Researcher: The target is mouse acyl-coenzyme A thioesterase 13: MSSMTQNLREVMKVMFKVPGFDRVLEKVTLVSAAPEKLICEMKVEEQHTNKLGTLHGGLTATLVDSISTMALMCTERGAPGVSVDMNITYMSPAKIGEEIVITAHILKQGKTLAFASVDLTNKTTGKLIAQGRHTKHLGN

The starting binder is an antibody Fv: VH: QVQLQESGPGLVKPSETLSLTCTVSGFPVSQSEWHWVRQAPGKGLEWLGVILGPGSTEYNTPFTSRLTISVDTSKNQFSLKLSSVTAADTAVYYCARAHFFLIQHWGQGTLVTVSS VL: EIVLTQSPDFQSVTPKEKVTITCRASQSIEEALHWYQQKPDQSPKLLIKHATELVSGIPSRFSGSGSGTDFTLTINSLEAEDAATYYCQQLYKLPLTFGQGTKLEIK

Folding the sequences together gives this model.
Amino acid sequence: MSSMTQNLREVMKVMFKVPGFDRVLEKVTLVSAAPEKLICEMKVEEQHTNKLGTLHGGLTATLVDSISTMALMCTERGAPGVSVDMNITYMSPAKIGEEIVITAHILKQGKTLAFASVDLTNKTTGKLIAQGRHTKHLGN
Amino acid sequence: QVQLQESGPGLVKPSETLSLTCTVSGFPVSQSEWHWVRQAPGKGLEWLGVILGPGSTEYNTPFTSRLTISVDTSKNQFSLKLSSVTAADTAVYYCARAHFFLIQHWGQGTLVTVSS
Amino acid sequence: EIVLTQSPDFQSVTPKEKVTITCRASQSIEEALHWYQQKPDQSPKLLIKHATELVSGIPSRFSGSGSGTDFTLTINSLEAEDAATYYCQQLYKLPLTFGQGTKLEIK
């Protein structure tokens, strides 16, 4: 699985190289990639925060969307799908300088729908920052 | 089963733009990564570039100023445009599908000759 | 960029014999090396992925070995249909690169 992790790192460079919204994720690093599970990390920096200096809720949603999609791409079927529904519960702030761990799981992959979860946790304390659910249509 | 078919003019004049289309069947073009690879007559394989489903591209260094790869989801196609061609661009052009850069499905290839 | 150098460029071989083709990378690519077979007027066909993994449907006489910088494709008991050009390719880092090819002919 080290080769899957390295290959996904190269894909991420291509995804974030092009100017546009996805470049906001350029500081995300891949820790490990495995079928149905993806672990990333990111240090919260000024560009990631709202005016209060905490992780912007919109960026949290972007992380849930993108990281769960990459987790889906690591499954045997390998397709990114199209978003149907996304739910995010915000529980604790993450401040500038803190490192967050983003853990995505594919909970179920049926014929037409895939269901994923994403947890954002503080790397040092383990405190749950946010939790997301993402339902994707797989295309037939 | 995924199938890919290249199409386009077999003859292109020097200094003009080489334009090819790959028609994809059996899989949505928006849901995979797509590559172009070429092979000059009697020579080896040369990777040209990739387009990811969302539209992000990466081109091989010699082609960054002349190459454009794009996706048309309505026709389930992706395309190659190579501007300012010379005789050195004469080759068989392959479109290909890959997963994390592992190319698994190749088109049949189409010969493009650059000649006056 | 990562250069792949194959050896030999050309080999004339006898059926039933063992054939060895090598591929050397200009830097470590771990196990991210793939082998393709290309017969005349055909598109390439994937034989071995990740240096050692035989692709489904490929005859067991084909095998791959190596990691890091030195890789080998082996054909045990060569058959006439194996006359083709063989390419290694790395996918460790963009740009993707291929070896220059090794052409096998049957005596």
């Amino acid at each position: 699985m080290s080769s899957m992790t390295q290959n996904l790192r190269e894909v991420m460079k291509v995804m974030f190289k092009v100017p546009g919204f996805d470049r906001v994720l350029e500081k995300v690093t891949l820790v490990s990639a495995a079928p149905e599970k993806l672990i990333c990390e990111m240090k919260v920096e000024e560009q990631h925060t709202n005016k209060l200096g905490t992780l912007h809720g919109g960026l949290t949603a972007t992380l849930v969307d993108s990281i769960s999609t990459m987790a889906l791409m690591c499954t045997e079927r390998g397709a990114p799908g199209v978003s149907v529904d996304m739910n995010i519960t915000y529980m604790s702030p993450a401040k500038i300088g803190e490192e967050i761990v983003i853990t995505a799981h594919i909970l179920k992959q049926g014929k037409t729908l895939a269901f994923a979860s994403v947890d954002l946790t503080n790397k040092t304390t383990g405190k749950l920052i946010a939790q997301g659910r993402h339902t994707k249509h797989l295309g037939n | 089963q995924v199938q890919l078919q290249e199409s386009g003019p077999g003859l292109v004049k020097p200094s003009e733009t080489l334009s090819l289309t790959c028609t994809v069947s059996g899989f949505p073009v928006s849901q995979s990564e797509w590559h172009w690879v070429r092979q000059a007559p009697g020579k080896g394989l040369e990777w040209l570039g990739v387009i990811l489903g969302p539209g992000s591209t990466e081109y091989n260094t010699p082609f960054t100023s002349r190459l454009t790869i794009s996706v048309d989801t309505s026709k389930n196609q992706f395309s190659l445009k190579l501007s300012s061609v010379t005789a050195a661009d004469t080759a068989v052009y392959y479109c290909a599908r890959a997963h994390f850069f592992l190319i698994q499905h190749w088109g049949q290839g189409t010969l493009v000759t650059v000649s006056s | 960029e990562i250069v792949l150098t194959q050896s030999p460029d050309f080999q004339s071989v006898t059926p039933k014999e063992k054939v060895t083709i090598t591929c050397r990378a200009s830097q470590s690519i771990e196990e991210a090396l793939h082998w393709y077979q290309q017969k005349p007027d055909q598109s390439p066909k994937l034989l071995i992925k990740h240096a050692t993994e035989l692709v489904s449907g490929i005859p067991s006489r084909f095998s791959g070995s190596g990691s890091g910088t030195d890789f080998t494709l082996t054909i045990n008991s060569l058959e006439a249909e194996d006359a083709a050009t063989y390419y290694c390719q790395q996918l460790y880092k963009l740009p993707l690169t291929f070896g220059q090819g090794t052409k096998l002919e049957i005596k």

Where does it sit?

Modeller: On the target's N-terminal helix and a second stretch, around M70 to V82, that runs from a helix through a loop into a strand. Numbering is sequential along each chain, with no antibody scheme. None of these binders has been made or assayed; structures and outcomes alike are predictions.

Researcher: What's the binding outcome of heavy-chain G53P?

Modeller: A predicted improvement, making this candidate the running best. Glycine at this CDR-H2 position has no stable contact, whereas proline rests against target P80. The ring adds nonpolar surface and may also stiffen the loop.

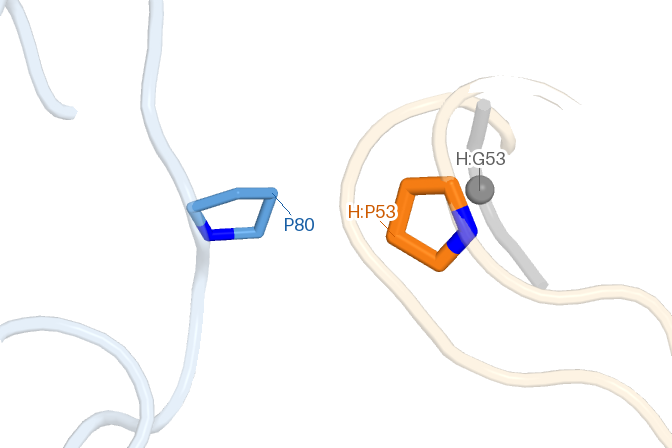
Heavy-chain G53P beside target P80, with the old side chain gray, the new one orange and the target blue. In every panel, a dashed line is a polar contact in that particular model; the text counts only contacts that most of the models share.

Researcher: Would heavy-chain Q31I be preferred over the running best?

Modeller: No, the running best is predicted to bind far better. This CDR-H1 glutamine lies against target P80 and G81 and hydrogen-bonds to the G81 backbone. Isoleucine's side chain cannot make that bond, a plausible cause, though its own placement is too uncertain to interpret.

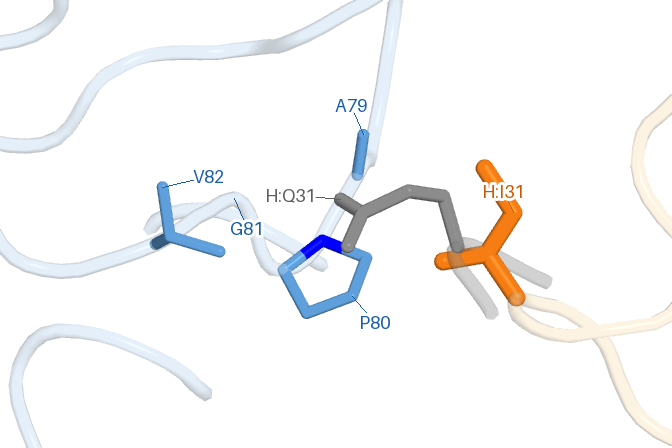
Heavy-chain Q31I with target A79, P80, G81 and V82.

Researcher: Is light-chain L94N likely to gain or lose affinity?

Modeller: Likely neither; predicted affinity holds, and leucine stays. Both residues hydrogen-bond to target E10 through their CDR-L3 backbone, which may explain why the side chain matters little.

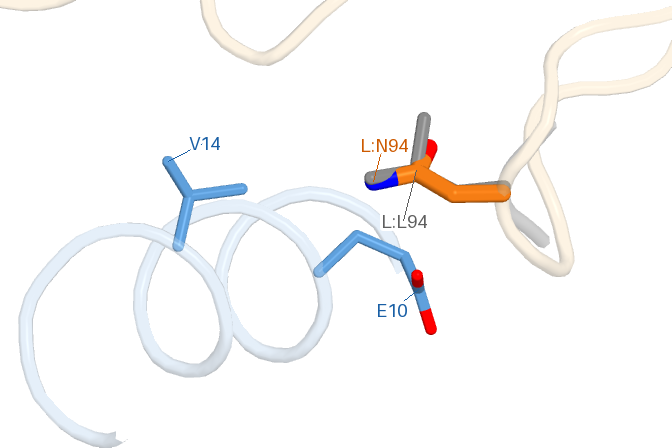
Light-chain L94N with target E10 and V14.

Researcher: What does heavy-chain H99N do to binding?

Modeller: It brings a large predicted reduction. The CDR-H3 histidine hydrogen-bonds to the backbone of target M73 and packs against G78. Asparagine only grazes that region, and heavy-chain P53 loses target P80. Although polar, asparagine is probably too short to replace the ring.

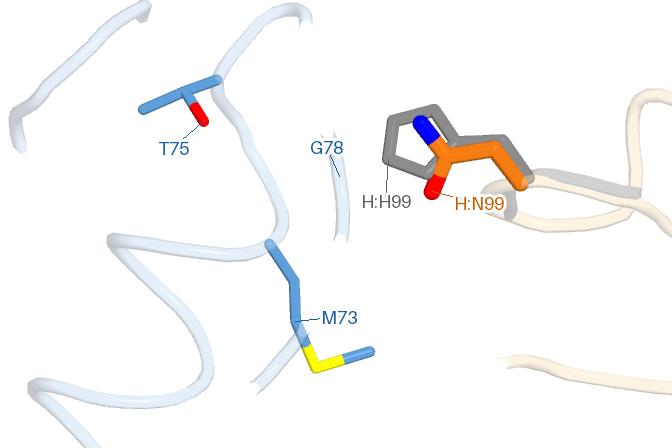
Heavy-chain H99N with target M73, T75 and G78.

Researcher: Would heavy-chain H99M with light-chain H50Q be preferred?

Modeller: No, modelled binding is far weaker. Methionine loses the histidine's bond to target M73 and makes only glancing contact. In CDR-L2, glutamine keeps the packing against target S3 and adds hydrogen bonds to S3 and the M1 backbone. Given the asparagine result, losing heavy-chain H99 is the likelier cause, though the mutations aren't separated.

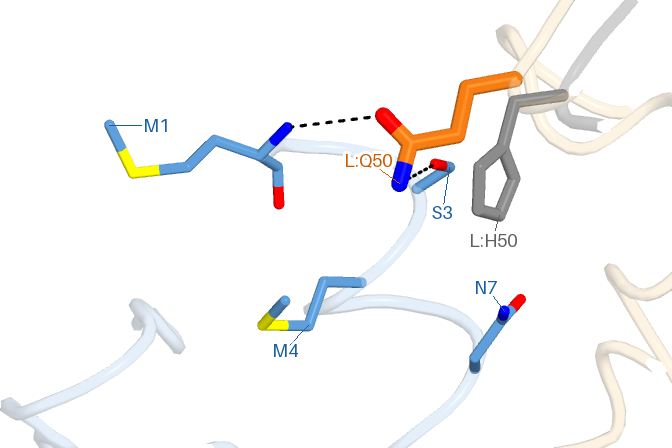
Light-chain H50Q with target M1, S3, M4 and N7.

Researcher: Assess heavy-chain T57L with heavy-chain F100M: gain or loss?

Modeller: Neither is expected, so neither mutation is kept. Heavy-chain position 57 just brushes target V14 and V18 either way. In CDR-H3, phenylalanine contacts target M4, L8, V11, M73 and C74, while methionine contacts N7, L8 and V11. A flexible hydrophobic side chain apparently covers enough of this patch.

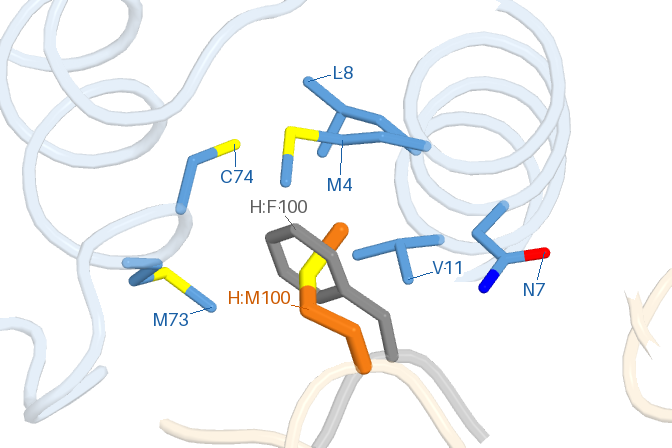
Heavy-chain F100M with target M4, N7, L8, V11, M73 and C74.

Researcher: What's the outcome of heavy-chain F100Q?

Modeller: A large reduction in predicted binding. Glutamine only skims the patch that phenylalanine fills, and new hydrogen bonds elsewhere don't compensate. It is close to methionine in size, so its polarity is probably the problem among these largely nonpolar residues.

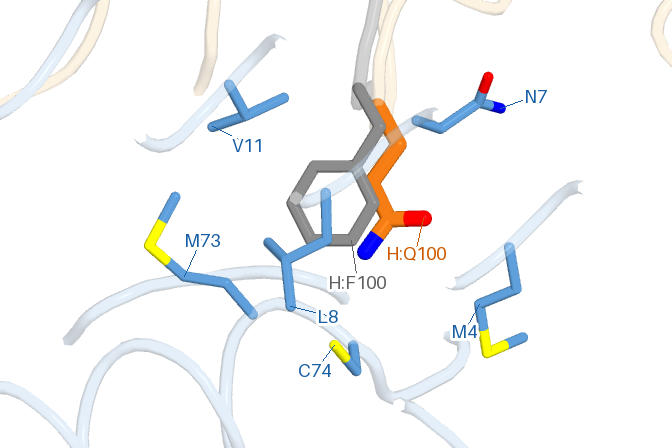
Heavy-chain F100Q with target M4, N7, L8, V11, M73 and C74.

Researcher: Would heavy-chain F100M alone be preferred over the running best?

Modeller: No; neither is predicted to bind better, and phenylalanine stays. Methionine gives up target M4 and C74, keeps L8, V11 and M73, and adds packing and a bond from its backbone to N7. Aromaticity seems dispensable here.

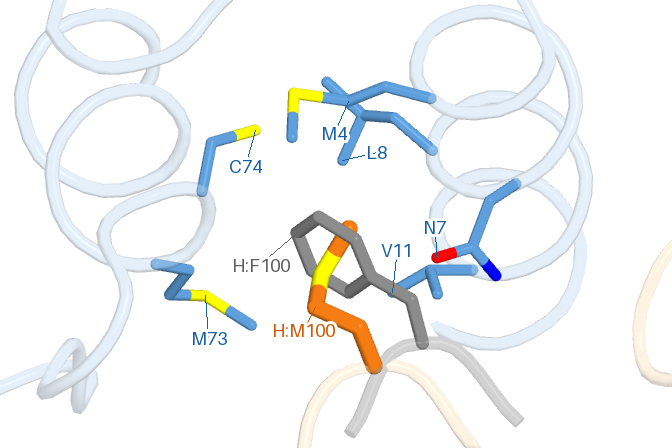
Heavy-chain F100M among target M4, N7, L8, V11, M73 and C74.

Researcher: Is heavy-chain E58H with light-chain L91T likely to gain or lose affinity?

Modeller: It is predicted to gain, and both mutations enter the running best. In CDR-H2, histidine keeps glutamate's contact with target V14 but gives up the salt bridge to K17. In CDR-L3, threonine hydrogen-bonds to target N7, which leucine hardly reaches. A hydroxyl suits that amide, and exposed salt bridges are often worth little, but neither mutation can be credited alone.

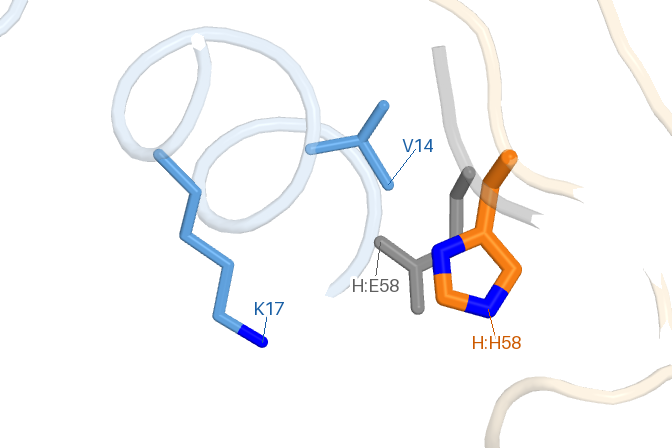
Heavy-chain E58H with target V14 and K17.

Researcher: What's the binding outcome of heavy-chain F101L?

Modeller: A slight predicted improvement, and it is carried forward. Both side chains at this CDR-H3 position sit against target E10 and V11. The smaller leucine may fit the helix more comfortably, but the contacts don't explain the gain.

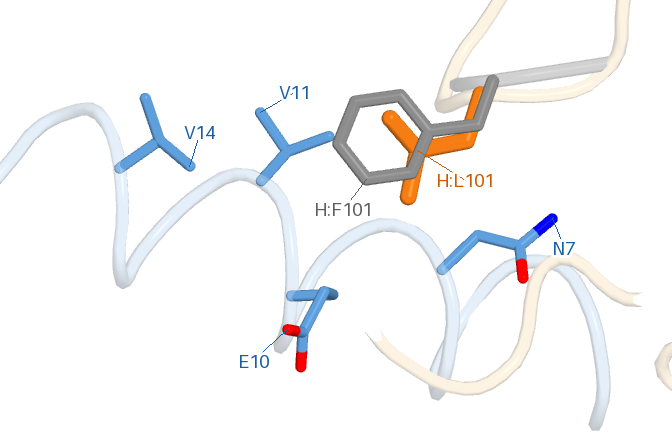
Heavy-chain F101L with target N7, E10, V11 and V14.

Researcher: Would heavy-chain H58Y be preferred?

Modeller: No; computed binding is about equal, so histidine stays. Either ring lies against target V14, and tyrosine's hydroxyl finds no new partner. Heavy-chain L101 and light-chain L94 lose packing against target E10, at no evident net cost.

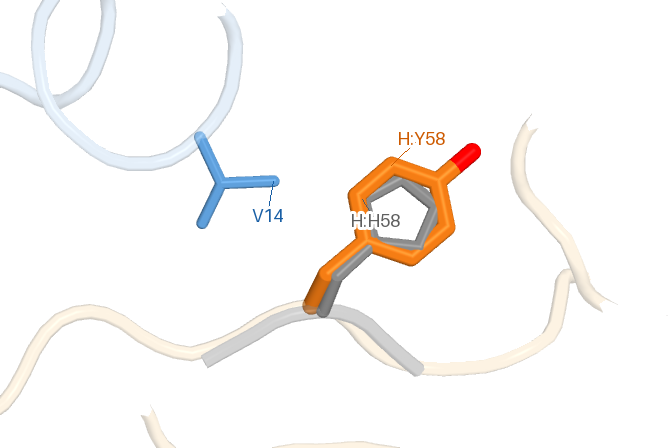
Heavy-chain H58Y with target V14.

Researcher: Assess light-chain E30D with light-chain Y92F.

Modeller: That candidate is expected to lose affinity. In CDR-L1, glutamate marginally reaches target Q6, and the shorter aspartate has no lasting contact. In CDR-L3, phenylalanine retains tyrosine's packing and backbone bond to target Q6. Heavy-chain H58 also loses target V14, while other contacts form around R77. These shifts don't clearly explain the loss or assign it to either mutation.

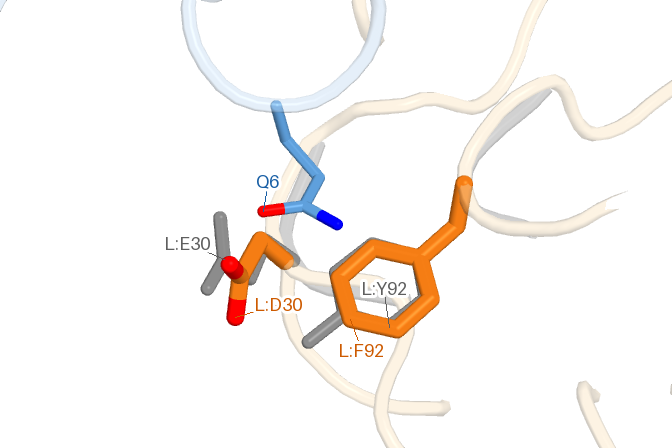
Light-chain Y92F and E30D with target Q6.

Researcher: What comes of heavy-chain T57I with light-chain Y92N?

Modeller: No meaningful shift in predicted binding, so the running best stands. Isoleucine, like threonine, scarcely meets target V14. Asparagine loses tyrosine's packing and backbone bond to target Q6. However, light-chain E30 now bonds to that glutamine, and heavy-chain L52 and S56 reach target M15, which may compensate.

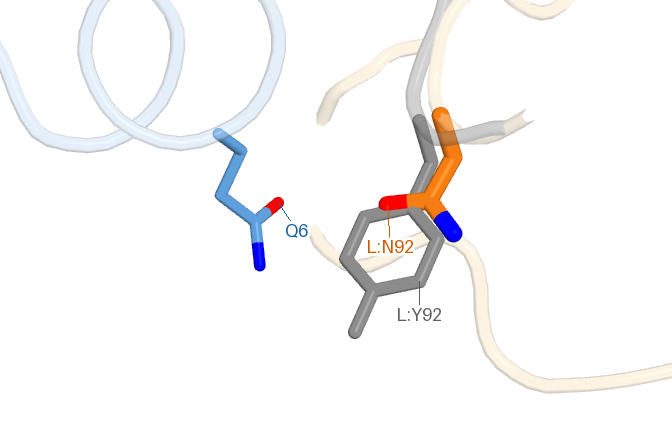
Light-chain Y92N with target Q6.

Researcher: Would heavy-chain F100Q with light-chain A32S be preferred?

Modeller: No, the running best is predicted to bind better. Glutamine keeps the backbone bond to target N7 and bonds to the M73 backbone, but loses phenylalanine's packing against M4, L8, M73 and C74. The CDR-L1 serine hydrogen-bonds to target N7, which alanine only brushes. The added polar bonds apparently cannot repay the lost hydrophobic contact.

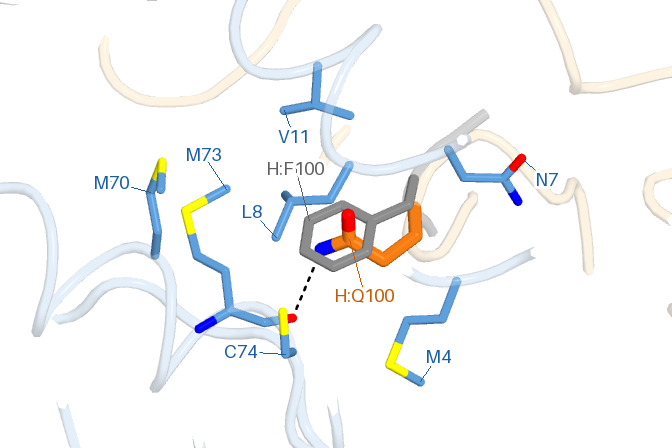
Heavy-chain F100Q with target M4, N7, L8, V11, M70, M73 and C74.

Researcher: Is light-chain E31N with light-chain K93A likely to gain or lose affinity?

Modeller: Likely neither; modelled affinity holds, and the pair is not kept. The CDR-L1 asparagine hydrogen-bonds to target S3, where glutamate makes only faint contact. In CDR-L3, neither lysine nor alanine does more than graze target E10. Both positions seem peripheral.

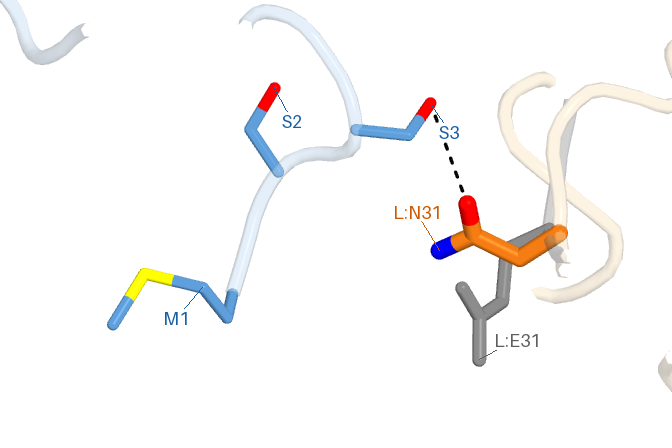
Light-chain E31N with target M1, S2 and S3.

Researcher: Which candidate ranks best overall?

Modeller: The one combining heavy-chain G53P, E58H and F101L with light-chain L91T. It is predicted to bind far better than the start, with a confidently modelled interface: VH: QVQLQESGPGLVKPSETLSLTCTVSGFPVSQSEWHWVRQAPGKGLEWLGVILPPGSTHYNTPFTSRLTISVDTSKNQFSLKLSSVTAADTAVYYCARAHFLLIQHWGQGTLVTVSS VL: EIVLTQSPDFQSVTPKEKVTITCRASQSIEEALHWYQQKPDQSPKLLIKHATELVSGIPSRFSGSGSGTDFTLTINSLEAEDAATYYCQQTYKLPLTFGQGTKLEIK

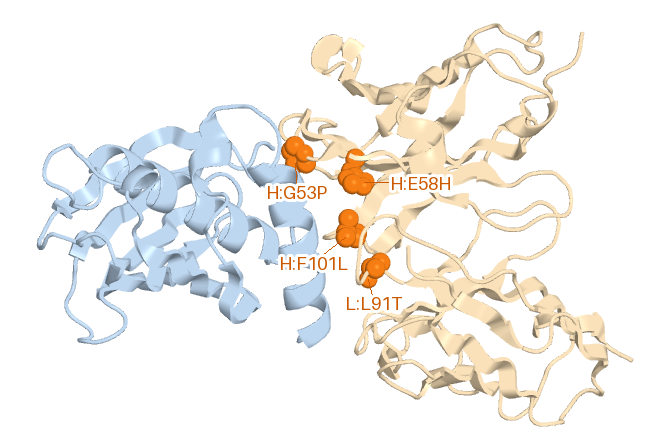
The final complex, with the target pale blue, the binder pale orange and side chains that differ from the start as orange spheres.

Researcher: What does this target want from a binder?

Modeller: The predictions favor a hydrophobic core flanked by well-placed hydrogen bonds. Heavy-chain position 100 wants phenylalanine or methionine against the target patch around L8 and M73. Heavy-chain Q31 and H99 supply side chains that reach the target backbone at G81 and M73, respectively. Proline at heavy-chain 53 suits target P80, and leucine is slightly favored over phenylalanine at heavy-chain 101.

Heavy-chain H58 against target V14 and light-chain T91 bonding to target N7 are favored as a pair, with tyrosine serving about as well as that histidine. Heavy-chain 57 and light-chain 31, 93 and 94 appear tolerant of the substitutions tried.

The predictions argue against glutamine at heavy-chain 100, isoleucine at heavy-chain 31, replacing heavy-chain H99, and combining light-chain E30D with Y92F. In these candidates, extra hydrogen bonds elsewhere do not make up for losing a central contact.